The binder covers a patch of a Bacillota bacterium phosphoesterase where a helix presents leucines among charged side chains, beside a loop carrying an aspartate and two aromatic residues. It is a minibinder of 76 residues and meets this surface mainly with four strands.

Target sequence: MKVIMVSDSHGSFGVLQKIVAKETPFDLLIHLGDGIEEILRLKLMKDFNLDAVAGNNDPRDYFPDHLIMKFGAYRCFMTHGQLYEVDDGLDQLVAAAKREKAAIAFYGHTHEYSDQLYKGVRVINPGTICSYLNKCPSYLTIAIENRELLIKRVDLKEL

Starting binder sequence: MDERIKNLKEATESQKRRVVEFLLEEYKADFELIAAKRVGKLTLIGARADAESGDRYIADILKGDEIRSHKKVDDL

In silico complex, binder last:
């Protein structure tokens, strides 16, 4: 199973097109919020499975504030992060992930890639795909093989 | 094949009628619906109109029968 995870596209429609073209075939794309309209427009052009969460710049009623999914043996919590004050630290995000019994939490909002173990939860940010918001834009590929989860950062400046 | 097959089955008849009528009033053109996709509670509808200066494309986002967004795009 192959999952693509992107966040904070902020109008970067052309970048989304390049990501989908490069990573096809894949089973699911997850958008972690802030700019979900551009990925919706791409869905009209390409046939792929899409899930999303609403960011602080998205209409609040298009998508839920969080998703809970099982990737292999791992229960995952996905959110944009603004509701858990991720600019001020990871305590609220990890508390929410623990309430949902998630081993892994994915978030966005800060526009910075991160992958760290924090208070017993693996906490991962794919970064932004928008080069105007970060000099090192990126997204994630997530591969599930033999119950193992392989999460890789793809640096968009090297494409 | 990676070519898009015209498939409108993911939109209801009410949604399709709503979009055609809206686009005729808003853009003064008779749009043909060319794609429909569902994502969560949203229905996406792509529309095209012939024009002498080239094709016009509108991407619509609906929640139920409500048109929440209608944007010109270069292609669909």
């Amino acid at each position: 199973m192959k999952v693509i995870m992107v966040s904070d596209s902020h109008g970067s429609f052309g970048v989304l097109q390049k990501i989908v073209a490069k990573e096809t075939p894949f089973d699911l794309l997850i958008h972690l919020g802030d700019g979900i309209e551009e990925i919706l427009r791409l869905k009209l052009m390409k046939d792929f499975n899409l899930d999303a969460v609403a960011g602080n710049n998205d209409p609040r009623d298009y998508f839920p504030d969080h998703l809970i999914m099982k990737f292999g043996a791992y229960r995952c919590f996905m959110t944009h992060g603004q509701l858990y004050e991720v600019d001020d630290g990871l305590d609220q995000l990890v508390a929410a992930a623990k309430r949902e019994k998630a081993a892994i939490a994915f978030y966005g909002h800060t526009h910075e890639y991160s992958d760290q173990l924090y208070k017993g939860v693996r906490v991962i940010n794919p970064g932004t795909i928008c080069s105007y918001l970060n000099k090192c834009p990126s997204y994630l590929t997530i591969a599930i093989e033999n119950r193992e989860l392989l999460i890789k950062r793809v640096d968009l400046k090297e494409l | 094949m990676d070519e898009r097959i015209k498939n409108l089955k993911e939109a209801t008849e009410s949604q399709k009628r709503r979009v055609v009528e809206f686009l005729l009033e808003e853009y003064k053109a008779d749009f043909e619906l060319i794609a429909a996709k569902r994502v969560g509670k949203l229905t996406l509808i792509g529309a095209r109109a012939d024009a002498e200066s080239g094709d016009r494309y509108i991407a619509d986002i609906l929640k139920g029968d409500e048109i929440r967004s209608h944007k010109k795009v270069d292609d669909l």

All structures here are computed, and each outcome reflects a prediction about the interface rather than a measured affinity.

At the start, binder V39, L42, L44 and I61 lie against a surface that includes target L40, L44, Y62 and F63. Binder K63 and R68 form salt bridges with target D61, and binder K71 forms one with target E37. Edits always name binder residues. Each mutant is built from and compared with the best design so far, called the reference.

The first mutant is L42W+K63R, changing a leucine that rests on target Y62 and F63 and a lysine paired with target D61. Predicted binding is greatly reduced, and no reliable complex emerges. Tryptophan may be too bulky beside the aromatic loop, although the arginine could also contribute.

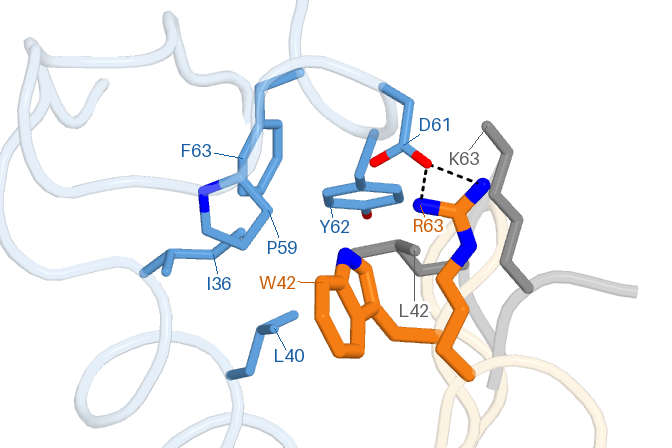
L42W+K63R near target D61, Y62 and F63, with old side chains gray, new ones orange and target residues blue. Throughout, dashed lines are the polar contacts of just the one model drawn; the description keeps to bonds found in a majority of the models.

In K37Q+K71Q, one lysine lies along target K43 and L44 and the other pairs with target E37. The calculation strongly disfavors this mutant and cannot place it with confidence. Glutamine is shorter and uncharged, so lost reach or attraction may matter at either site.

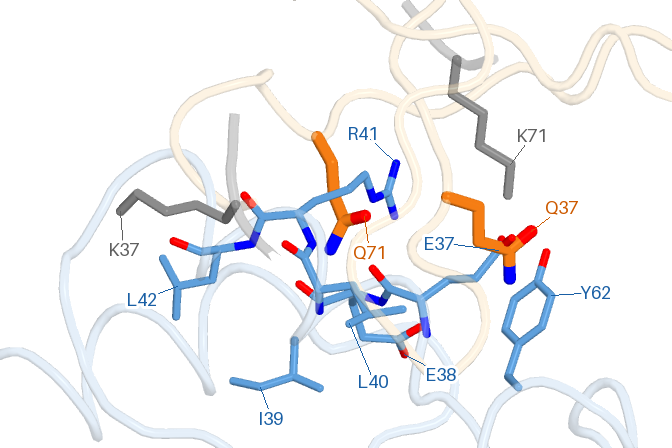
K37Q+K71Q laid onto the reference pose, near target E37, R41 and Y62.

K37M+R68K replaces the lysine beside target K43 and L44, along with the arginine that bridges to target D61 and leans on Y62. It ranks far worse. With no dependable pose, the loss of charge at 37 cannot be weighed against the loss of arginine's broad, flat tip at 68.

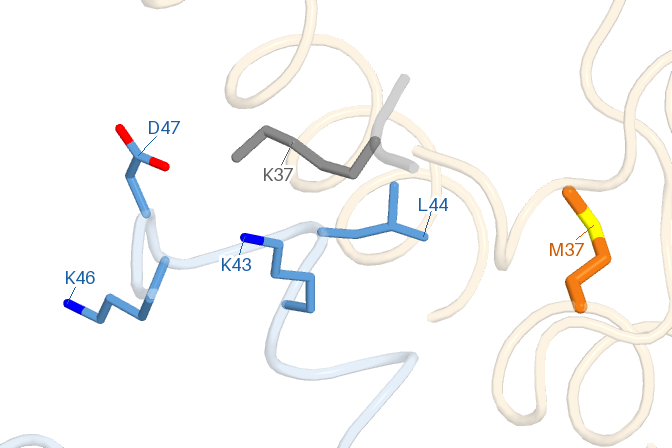
K37M laid onto the reference pose, beside target K43, L44 and D47.

L42Y+R68W alters two residues facing the target's loop, where the leucine touches Y62 and F63 and the arginine engages D61 and Y62. Predicted affinity is lower. The tyrosine keeps the aromatic contacts, reaches target L40 and hydrogen bonds to D61, while the tryptophan lies against target E37 and P59. These gains apparently fail to repay the lost salt bridge and the separation of binder V39 from target L50 and F63.

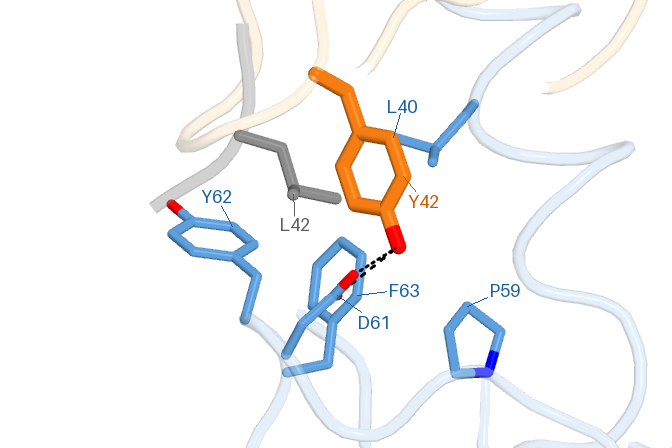
L42Y among target L40, D61, Y62 and F63.

K71R+V73I edits the partner of target E37 and a loop valine resting on target R41. The pair is predicted to be strongly deleterious, and its placement is uncertain. Both edits preserve chemical character while adding bulk, and the contacts offer no clear explanation.

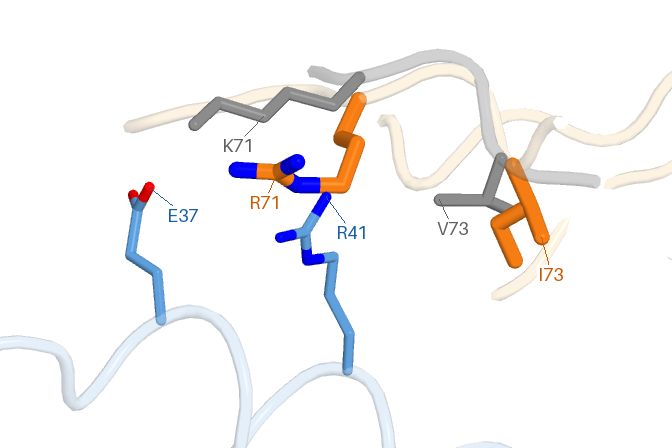
K71R+V73I overlaid on the reference pose, with target E37 and R41.

K37R+L44E changes the lysine on target K43 and L44 and the central binder leucine, which touches target L40, K43 and L44. The mutant ranks far worse, with no convincing bound arrangement. Burying a carboxylate against leucines is a likely cost, though that edit is not tested alone.

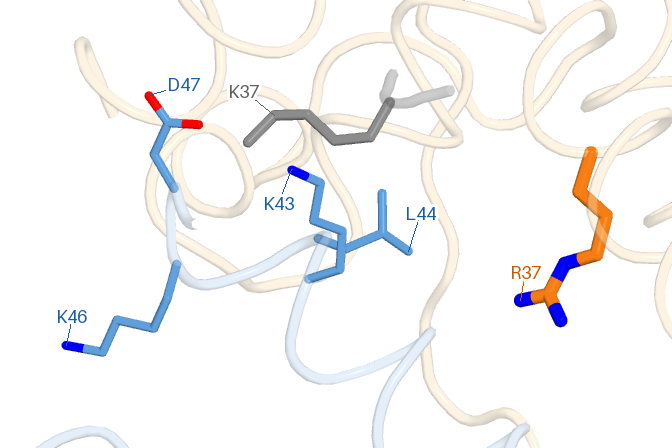
K37R overlaid on the reference pose, near target K43, L44 and D47.

In V39W+G46E, the valine sits among target L40, K43, L50 and F63, and the glycine only grazes target L44. Predicted binding is sharply reduced, and no trustworthy pose results. Tryptophan may overfill the valine's pocket, or glutamate may bring charge too near a nonpolar surface.

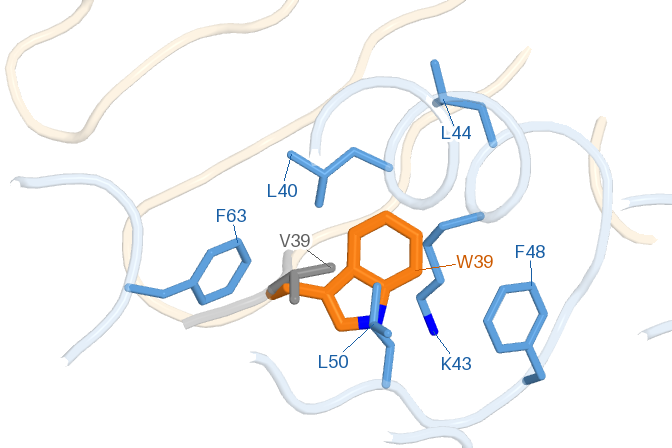
V39W on the reference pose, amid target L40, K43, L50 and F63.

V39I+A59L changes the same pocket valine and an alanine that scarcely reaches target L44. The calculation favors this mutant, which becomes the reference. Isoleucine retains target L40, L50 and F63, and the new leucine reaches target R41. Binder A35 also meets target L44, and binder K37 gains a hydrogen bond to the backbone of target K46. Modest nonpolar growth probably fills spare room, with the credit belonging to the pair.

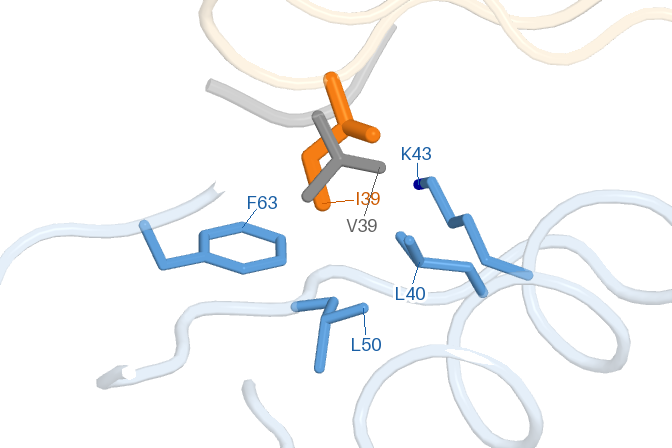
V39I among target L40, K43, L50 and F63.

L59I+R68E edits that leucine on target R41 and the arginine engaging target D61 and Y62. Predicted affinity is much lower. Isoleucine touches target R41 and L44, and glutamate stays against target Y62 without the salt bridge. Binder K37 also loses its hydrogen bonds to the target backbone. Placing an acid near target D61 is a plausible cause.

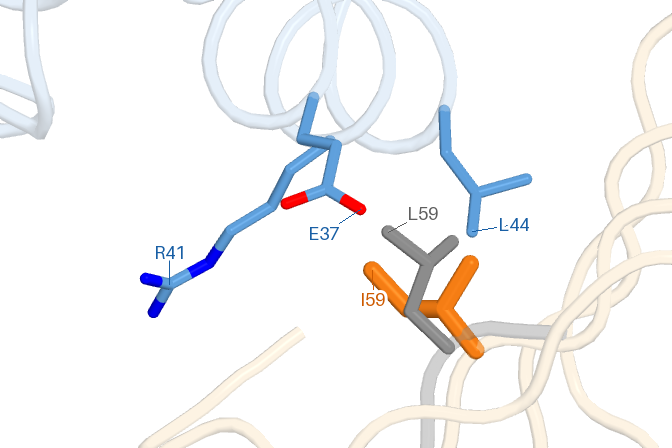
L59I beside target E37, R41 and L44.

S69N+L76M replaces a serine now only brushing target E37 and Y62, and the terminal leucine on target L44 and M45. It is strongly disfavored by the calculation. Asparagine hydrogen bonds to target E37, but methionine keeps only target L44, and binder K37 loses its packing against target K43. These small shifts do not readily explain so large an effect.

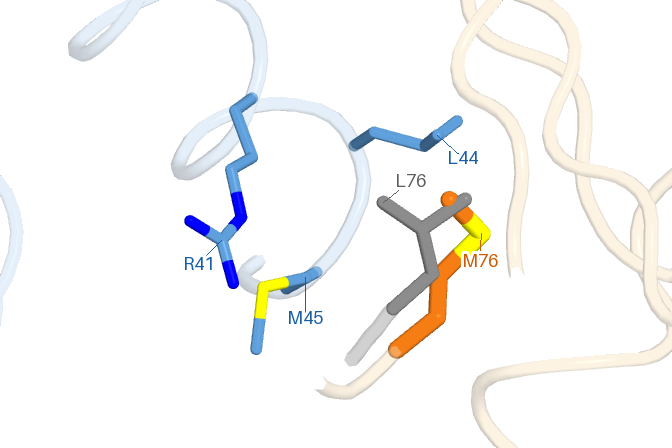
L76M near target R41, L44 and M45.

A36H+I45Q alters two strand residues with only marginal contact to target L44. This mutant ranks far worse and cannot be positioned reliably. Side chains alternate sides along a strand, so these neighbors of interface residues may support the binder's own fold.

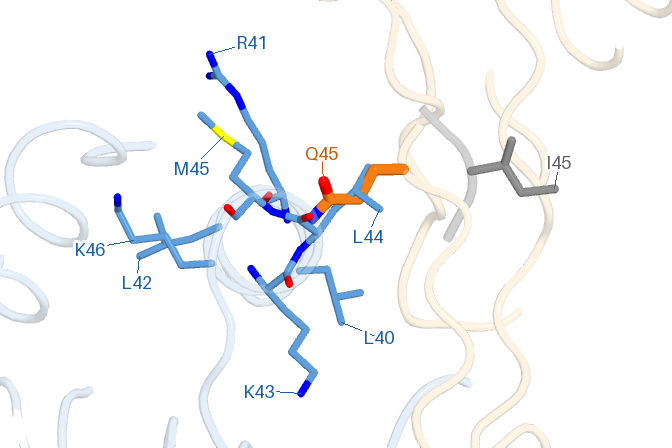
I45Q laid onto the reference pose, with target K43, L44 and M45.

In I61Y+K63H, the isoleucine lies against target E37 and Y62 and the lysine pairs with target D61. The combination is predicted to be highly deleterious, leaving the pose unresolved. Tyrosine may crowd the site, and the shorter, mostly neutral histidine is probably a poor partner for aspartate.

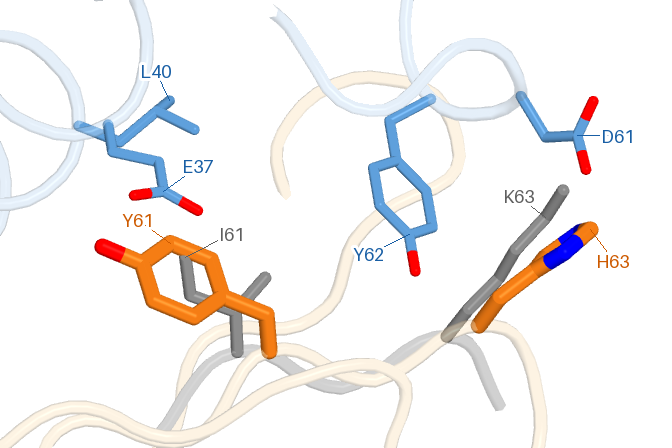
I61Y+K63H near target E37, D61 and Y62.

A35K+K71F changes the alanine touching target L44 and the lysine bridging to target E37. Predicted binding is improved, and both edits pass into the reference. Binder K35 still touches target L44, and the phenylalanine lies against target E37. Elsewhere, binder K37 gains a salt bridge to target D47, I61 meets target L40, and S69 makes a backbone hydrogen bond with target Y62. The salt bridge at 71 thus appears dispensable when other contacts compensate.

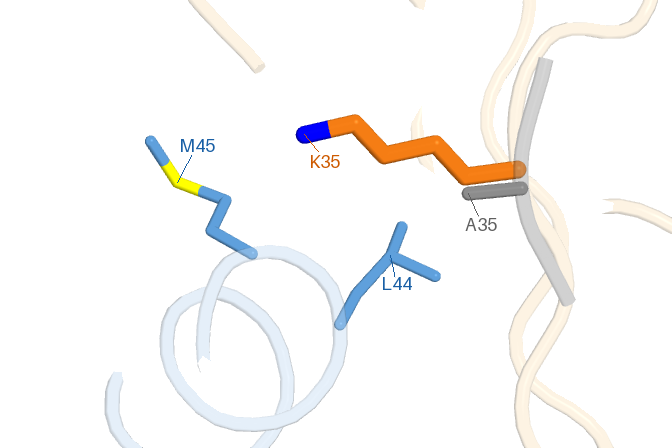
A35K beside target L44 and M45.

L59F+F71Q replaces the leucine on target R41 and the phenylalanine on target E37. It ranks far worse, and no credible complex is found. Either added bulk at 59 or removal of the ring at 71 could be responsible, and this mutant cannot separate them.

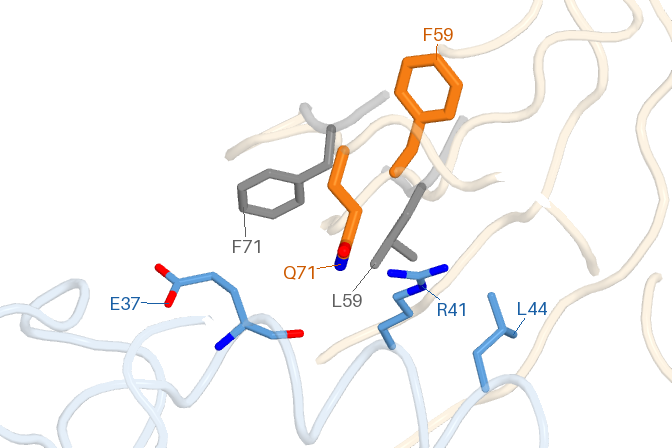
L59F+F71Q overlaid on the reference pose, with target E37, R41 and L44.

F71K+D75N changes the ring on target E37 and an aspartate linked to target R41 by a backbone hydrogen bond. Predicted affinity is lower. Asparagine keeps that bond and lysine restores the salt bridge, while binder S69 trades its hydrogen bonding with target Y62 for target E37. This suggests that the ring suits position 71 better, although the charge lost at 75 may also count.

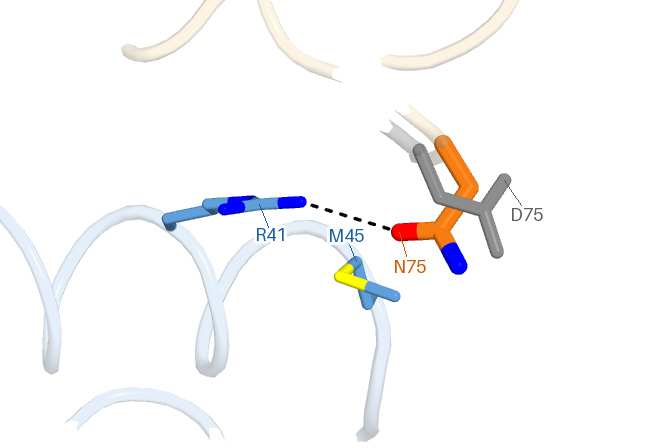
D75N near target R41 and M45.

L59F+D60L edits the leucine against target R41 and an aspartate with no persistent target contact. The pair is predicted to be beneficial and becomes the reference. Phenylalanine spans target L40, R41 and L44, which may outweigh losses such as binder L42 leaving target F63. Binder L60 has no lasting target contact either, but could help by stabilizing its strand. Since F59 can be accommodated, suspicion for L59F+F71Q shifts toward the glutamine.

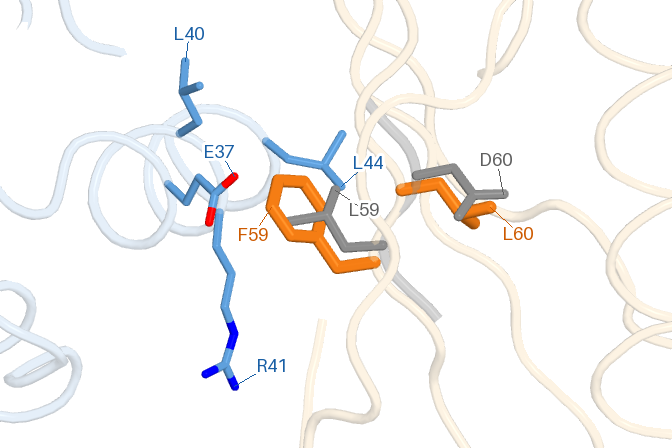
L59F+D60L with target L40, R41 and L44.

K35V+I61R changes the lysine on target L44 and the isoleucine against target E37 and Y62. The calculation strongly disfavors it and settles on no firm pose. Despite the nearby glutamate, position 61 may lack room for a long side chain, which would also fit the earlier tyrosine result.

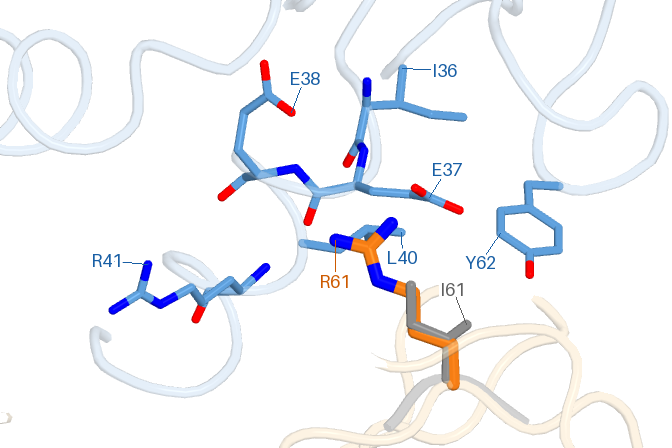
I61R on the reference pose, near target E37, L40 and Y62.

In K37M+V73A, the lysine touches target L44, pairs with D47 and hydrogen bonds to the target backbone at K43 and K46, while the valine rests on target R41. Predicted binding is reduced. Methionine lies against target K43, L44 and D47 without those polar bonds, alanine hardly reaches target R41, and binder D74 loses its salt bridge to that arginine. Losses at both sites probably contribute.

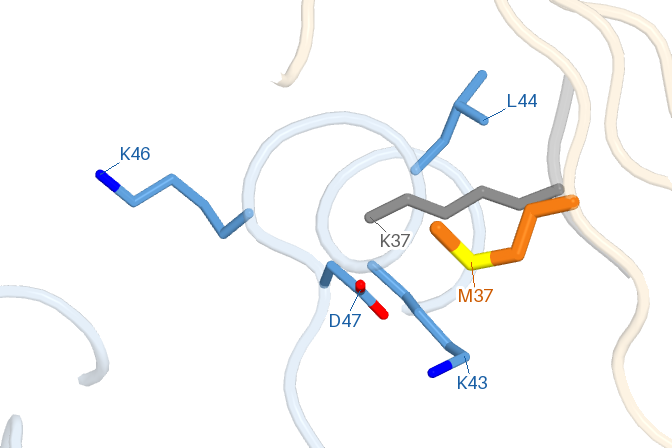
K37M among target K43, L44, K46 and D47.

F59A+F71Q replaces the ring spanning target L40, R41 and L44 and the ring on target E37. The mutant ranks worse. Alanine only skims target L44, glutamine finds no consistent partner, and binder D74 and D75 release target R41. The rings may both cover the target helix and help position the binder's tail.

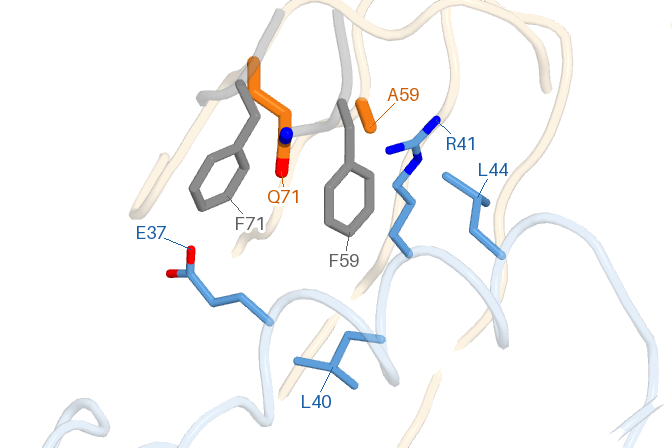
F59A+F71Q with target E37, L40, R41 and L44.

The best design overall is A35K+V39I+A59F+D60L+K71F. It ranks far better than the start, and its interface is predicted with confidence.

Final binder sequence: MDERIKNLKEATESQKRRVVEFLLEEYKADFELIKAKRIGKLTLIGARADAESGDRYIFLILKGDEIRSHFKVDDL

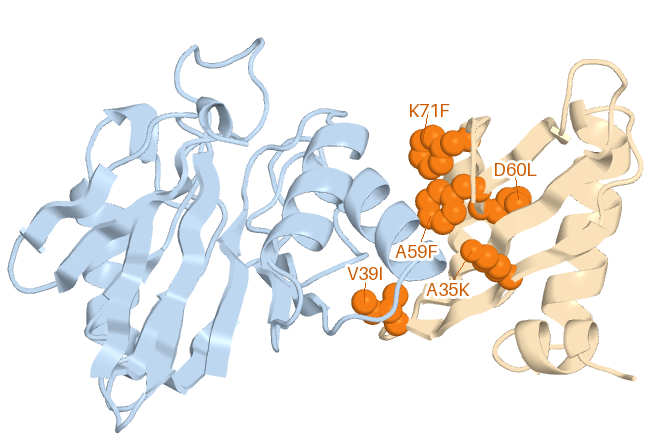
The whole final complex, with the target pale blue, the binder pale orange and side chains that differ from the start as orange spheres.

Against this target, the predictions favor a nonpolar center with side chains sized to their sites. Binder I39 fits against target L40, L50 and F63, binder L44 and F59 cover the helix leucines, and binder F71 lies on target E37. Medium aliphatic residues at binder 42 and 61 suit the surface around target Y62. Because the edits come in pairs, each single-position preference is an inference.

Around that center, the predictions favor complementary charges and hydrogen bonds. Binder K37 engages target D47 and the neighboring backbone, K63 and R68 pair with target D61, and a small S69 bonds to target E37 and Y62. In the tail, binder V73, D74 and D75 hold target R41, and L76 rests on target M45.

The calculation disfavors mutants with very large side chains at binder 39, 42 or 61, acids at 44, 46 or 68, glutamine at 71, or replacements for K37. It also gives reason for care with strand positions such as 36 and 45, even though they make little contact with the target.